# Tuning a nanobody against a bacterial dehydratase-like protein

The target is a bacterial protein containing a phosphomevalonate dehydratase small subunit-like domain, and the binder is a nanobody.

Target sequence: MAETSWQARGVVRGVADGAALVSQTALSFLGDLDIRSGRVVGRSSDLCGECVAGRVLVLPASRGSAGAWRFLYQLKMHDTHPAALILREMPDPSVTQGAILAEVPVVVAPEGTFWTNMRGGDILRVDGSSGRIERCQR

Starting nanobody: QVQLQESGGGLVQAGGSLRLSCAASGSITSGDLAGWYRQAPGKQREFVAISFLTITRYAGSVKGRFTISRDNAKNTVYLQMNSLEPEDTAVYYCNVRTEDNAYWGQGTQVTVSA

Residues are numbered sequentially along each chain, not by an antibody scheme. The target's site is largely helical, with W69, R70 and Y73 in one stretch and P93, S94, Q97, I100 and L101 in another. Loops contribute R13, A66 and E103.

Each round mutates the working design, the best nanobody so far, and is judged against it. All structures and outcomes here are predictions from a structural model, untested by experiment.

## Round 1: F52->L and R57->Y

Together, F52->L and R57->Y in CDR2 are predicted to be neutral. Leucine keeps the phenylalanine's contacts with target W69 and L101 but misses Y73. Tyrosine gives up the arginine's salt bridge to target E103 and hydrogen bond to the L101 backbone, resting against R13 and I100. Elsewhere, binder Y37 moves its hydrogen bond from target Q97 to the P93 backbone. Gains may offset losses, and neither mutation is kept.

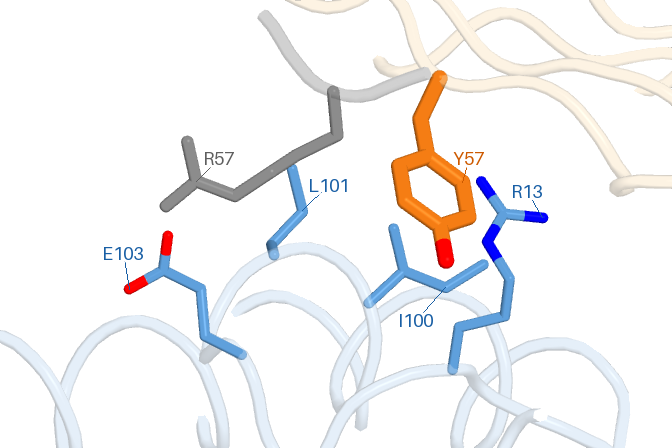
R57->Y, with the old side chain in gray, the new one in orange, and target R13, I100, L101 and E103 in blue. Throughout, dashed lines are the polar contacts of just the one model drawn; a bond that most other predictions lack is treated as absent in the text.

## Round 2: G31->P and R57->L

Pairing G31->P in CDR1 with R57->L reduces predicted binding. The variant has no reliable pose, so only the old contacts offer clues. Proline may distort the backbone that hydrogen-bonds to target R70, and leucine cannot form a salt bridge with target E103. Either could be responsible.

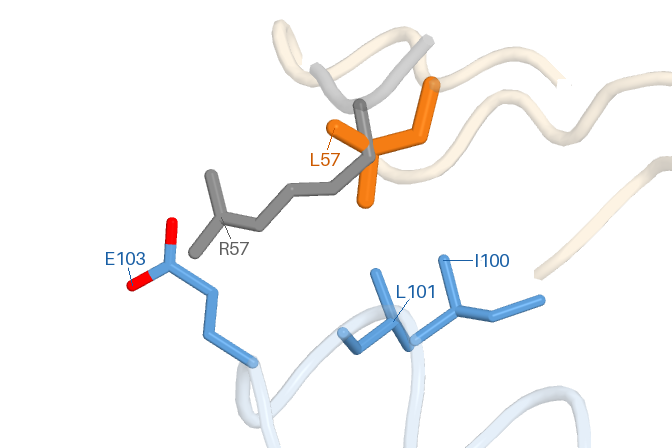
R57->L beside target I100, L101 and E103.

## Round 3: L33->A

L33->A in CDR1 is predicted to be deleterious. The leucine lies against target W69 and Q97, and the variant cannot be placed with confidence. Alanine's single methyl group probably leaves that space underfilled.

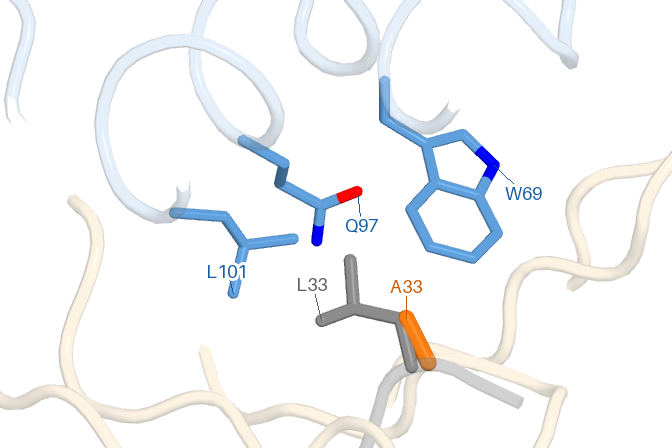
L33->A with target W69, Q97 and L101.

## Round 4: Y58->F

Predicted binding is essentially unchanged by Y58->F in CDR2. Tyrosine only grazes target R13, while phenylalanine hydrogen-bonds to it through the backbone. The hydroxyl appears to matter little, and the working design retains Y58.

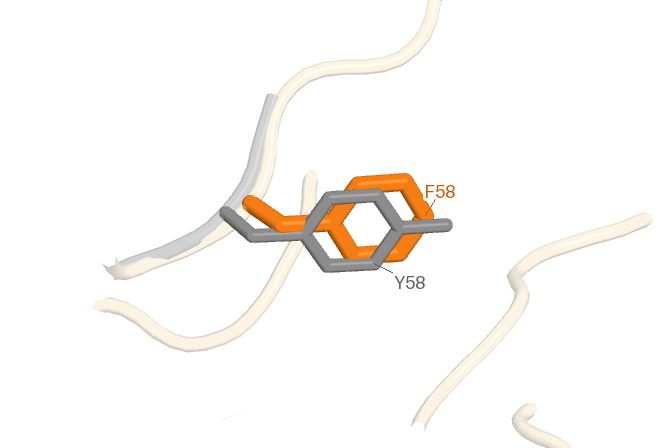
Y58->F, with no target residue near enough to draw.

## Round 5: F52->K and L53->G

Predicted affinity falls sharply with F52->K and L53->G. In the working design, F52 meets target W69, Y73 and L101, and L53 also leans on Y73. The variant finds no convincing pose. A charged lysine and a glycine plausibly make poor partners for this hydrophobic patch, though their effects cannot be separated.

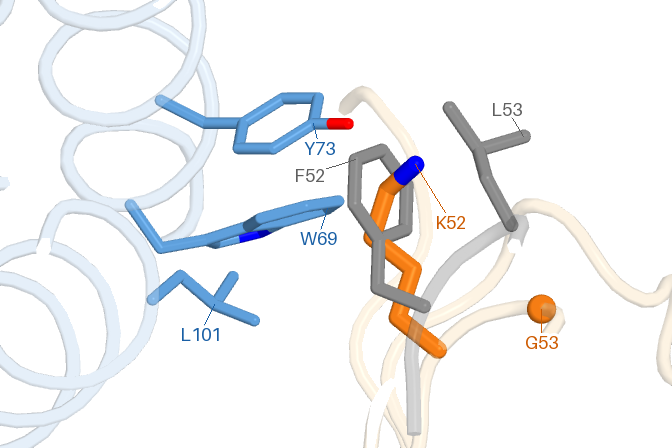
F52->K and L53->G near target W69, Y73 and L101.

## Round 6: F52->L

On its own, F52->L gives a poorer predicted binder. Its pose is uncertain, but a broad aromatic ring may cover target W69, Y73 and L101 better than leucine does. The same mutation is neutral alongside R57->Y in round 1, which suggests that the tyrosine compensates there.

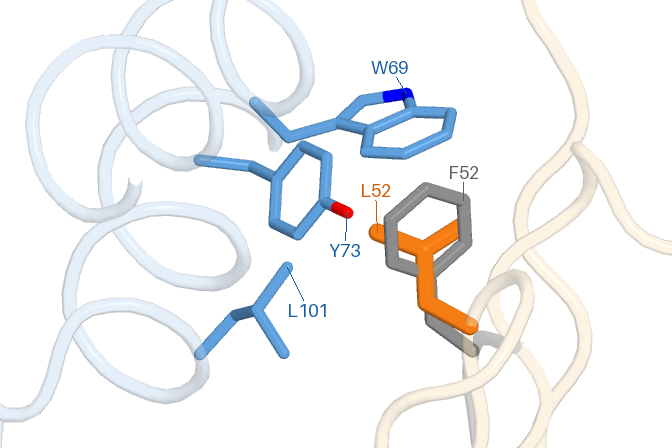
F52->L with target W69, Y73 and L101.

## Round 7: A102->M

A102->M in CDR3 is expected to enhance affinity, and it joins the working design. Neither residue touches the target consistently, although binder R57 gains a contact with target L101. The contacts do not clearly explain the improvement.

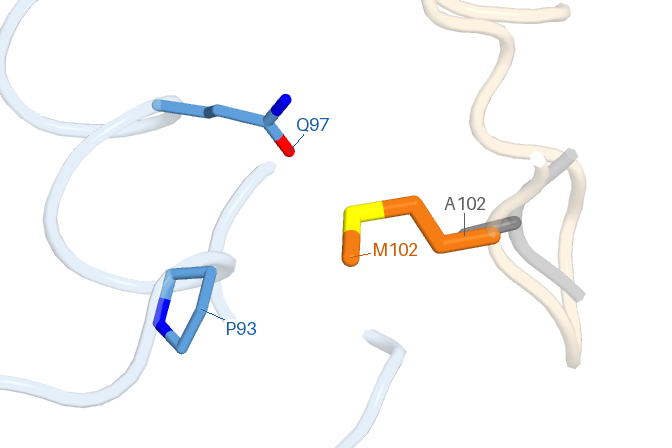
A102->M near target P93 and Q97.

## Round 8: R97->K

R97->K in CDR3 is predicted to be strongly deleterious. The binder's arginine sits against target W69, S94 and Q97 and hydrogen-bonds to the last of these. With lysine, no dependable pose emerges. Both are positively charged, so shape and hydrogen-bond geometry probably matter more here than charge.

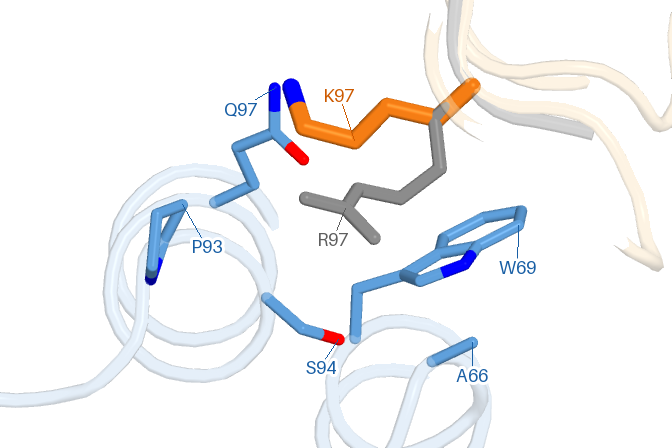
R97->K, laid onto the earlier design's pose, with target A66, W69, P93, S94 and Q97.

## Round 9: I50->T and F52->L

Combining I50->T and F52->L greatly reduces predicted binding, and the pose becomes uncertain. Binder I50 normally nestles against target I100 and L101, a nonpolar surface likely ill suited to the smaller, polar threonine. The drop exceeds that of F52->L alone, hinting at an added cost, although the working design has changed since that round.

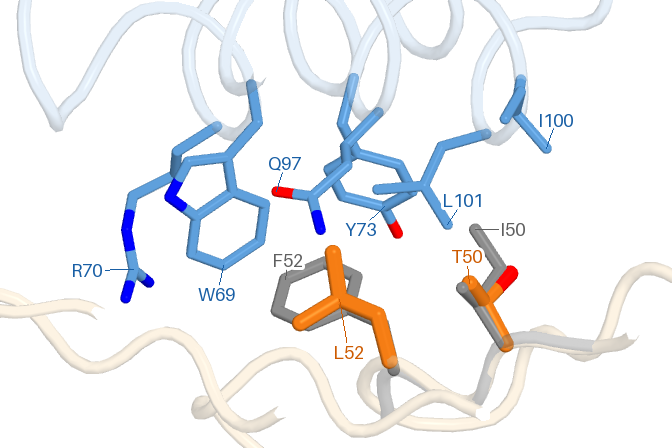
I50->T and F52->L, laid onto the earlier design's pose, near target W69, Y73, I100 and L101.

## Round 10: E99->G and N101->H

E99->G and N101->H in CDR3 make a better predicted binder, and both are carried forward. The glutamate brushes target A66 and G67, whereas glycine brushes R70. Binder position 101 has no stable contact before or after. Glycine might let the loop settle more comfortably, but the contacts explain little, and neither mutation can be credited alone.

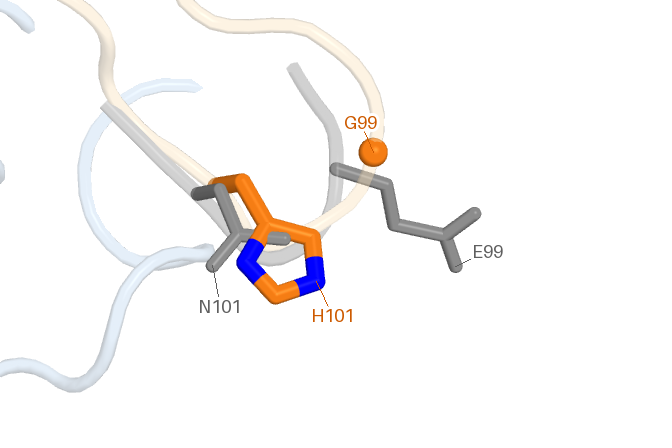
E99->G and N101->H, with no target residue close enough to show.

## Round 11: M102->A

Reverting with M102->A is expected to reduce affinity substantially. Methionine now lightly touches target P93 and Q97, while alanine only skims A66, and binder R57 loses its contact with target L101. This mirrors round 7. With so little direct contact, methionine may act by supporting the loop or the binder's orientation.

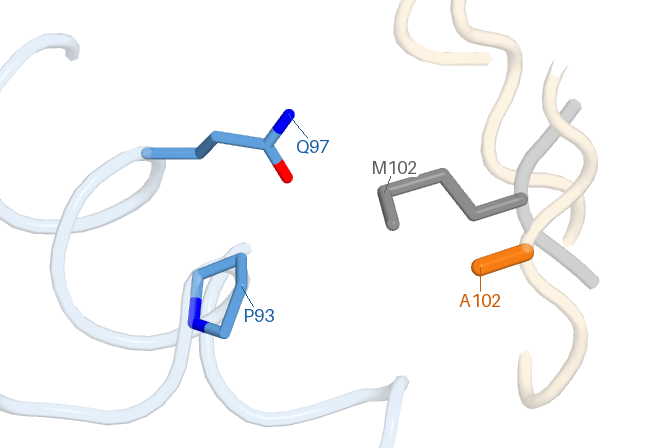
M102->A beside target P93 and Q97.

## Round 12: G31->V

Predicted affinity falls with G31->V. Glycine at this stage just reaches target W69, and valine makes no lasting contact. Neighboring binder D32 gains a salt bridge to target R70, but binder L53 and R97 lose their packing against target Y73 and Q97, respectively. A branched side chain may shift CDR1 at a net cost.

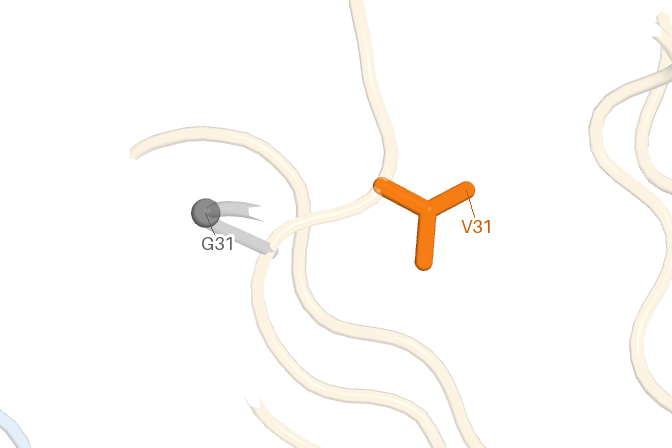
G31->V, with the old binder laid onto the new pose and no target residue near enough to draw.

## Round 13: R97->N

R97->N improves predicted binding and enters the working design. Arginine's hydrogen bonding is confined to target Q97, while asparagine also bonds to W69, S94 and the A66 backbone. Its compact amide both donates and accepts hydrogen bonds, which may suit these partners better than arginine or lysine can.

Nearby, binder D32 forms a salt bridge with target R70, and the backbones of binder T98 and G99 bond to target R70 and G67, respectively. The gain comes despite binder L53 losing contact with target Y73.

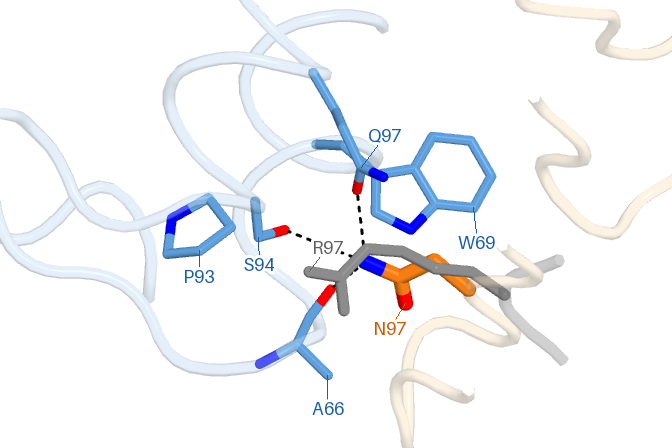
R97->N among target A66, W69, P93, S94 and Q97.

## Round 14: G99->I

G99->I yields a much poorer predicted binder. Isoleucine rests on target R70, but glycine's backbone-to-backbone hydrogen bond with target G67 disappears. So do the salt bridge from binder D32 and the bonds from binder R57 to the target backbone at I100 and L101. The added bulk probably prevents the loop's close approach.

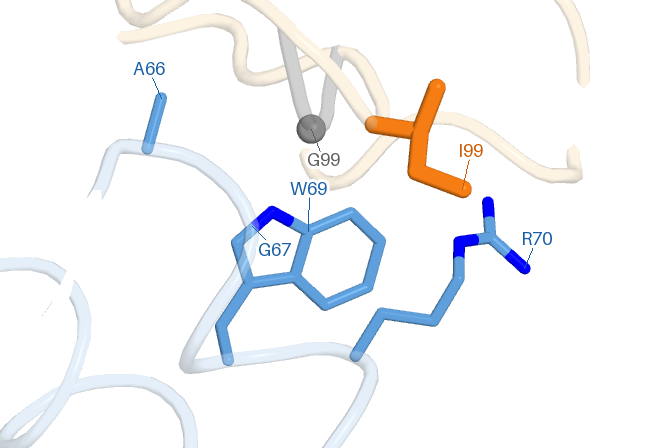
G99->I with target A66, G67, W69 and R70.

## Round 15: G31->Q and G99->P

G31->Q with G99->P is predicted to be highly deleterious. Glutamine loses the glycine's backbone bond to target R70 and scarcely reaches W69. Proline trades the bond with target G67 for packing against R70, and binder D32 and R57 suffer the same losses as in round 14. That resemblance points toward position 99, though glutamine may contribute.

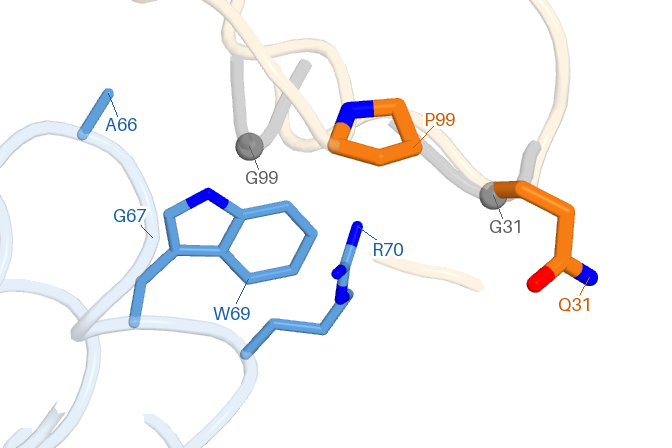
G31->Q and G99->P near target A66, G67, W69 and R70.

## Round 16: T98->N

T98->N in CDR3 leaves predicted affinity about level and is not adopted. Both residues hydrogen-bond to target R70 through their backbone, which likely explains why the swap matters so little.

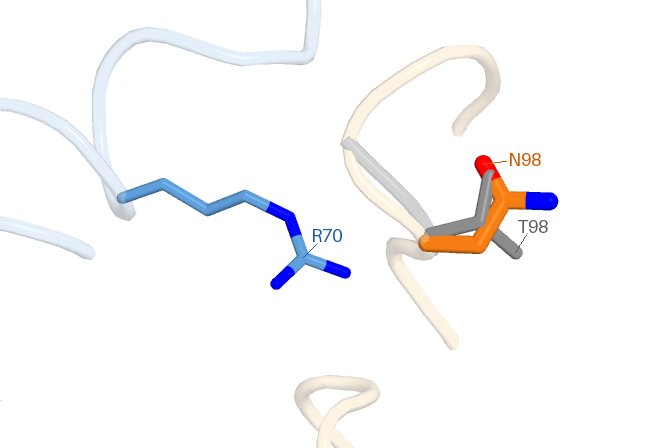
T98->N beside target R70.

## Round 17: N95->L

N95->L in CDR3 is expected to reduce affinity. Asparagine hydrogen-bonds to target Q97, which leucine hardly touches, and binder Y37 loses its own bond to that glutamine. A nonpolar side chain seems to disrupt a shared polar network.

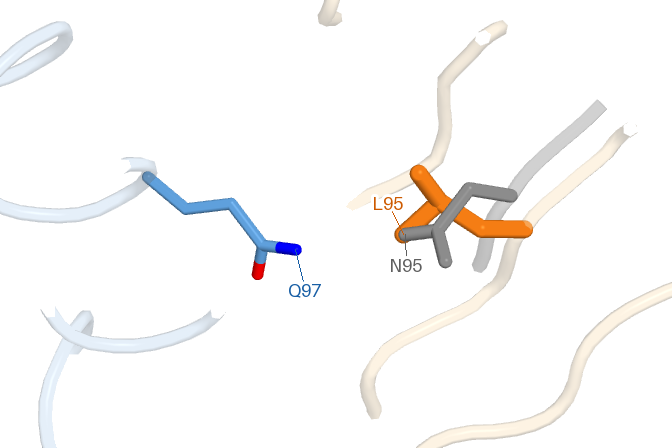
N95->L beside target Q97.

## The final design

The best design comes from round 13 and carries R97->N, E99->G, N101->H and A102->M, all in CDR3. It is a far better predicted binder than the start, with a confidently modelled interface in which binder M102 now lies against target P93 and S94.

Final nanobody: QVQLQESGGGLVQAGGSLRLSCAASGSITSGDLAGWYRQAPGKQREFVAISFLTITRYAGSVKGRFTISRDNAKNTVYLQMNSLEPEDTAVYYCNVNTGDHMYWGQGTQVTVSA

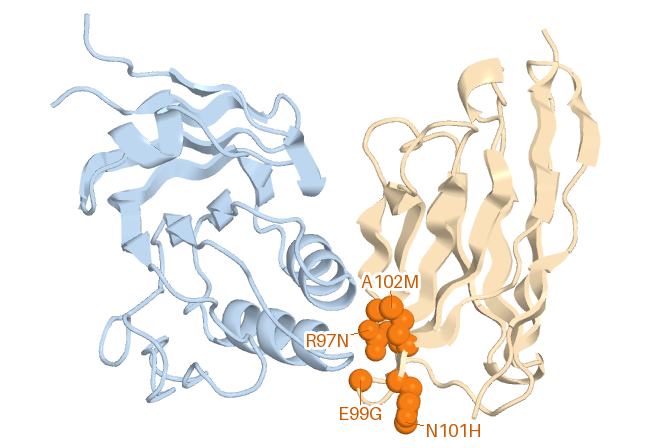
The final complex, with the target in pale blue, the binder in pale orange, and side chains that differ from the start as orange spheres.

## What this target wants

The predictions favor hydrophobic cover for target W69, Y73, I100 and L101, supplied by binder L33, I50 and an aromatic F52. At the edge of this patch, binder R57 pairs with target E103, although no round tests it alone.

Around target Q97, they favor hydrogen-bonding amides at binder positions 95 and 97, joined by framework Y37. They also prefer glycine at binder positions 31 and 99, where the backbone meets target R70 and G67, and methionine over alanine at 102. Binder positions 58 and 98 tolerate the modest swaps tried.

The changes to avoid, by these predictions, are shrinking the main hydrophobic side chains or making them polar, putting lysine at binder position 97 or leucine at 95, and crowding the two glycine positions.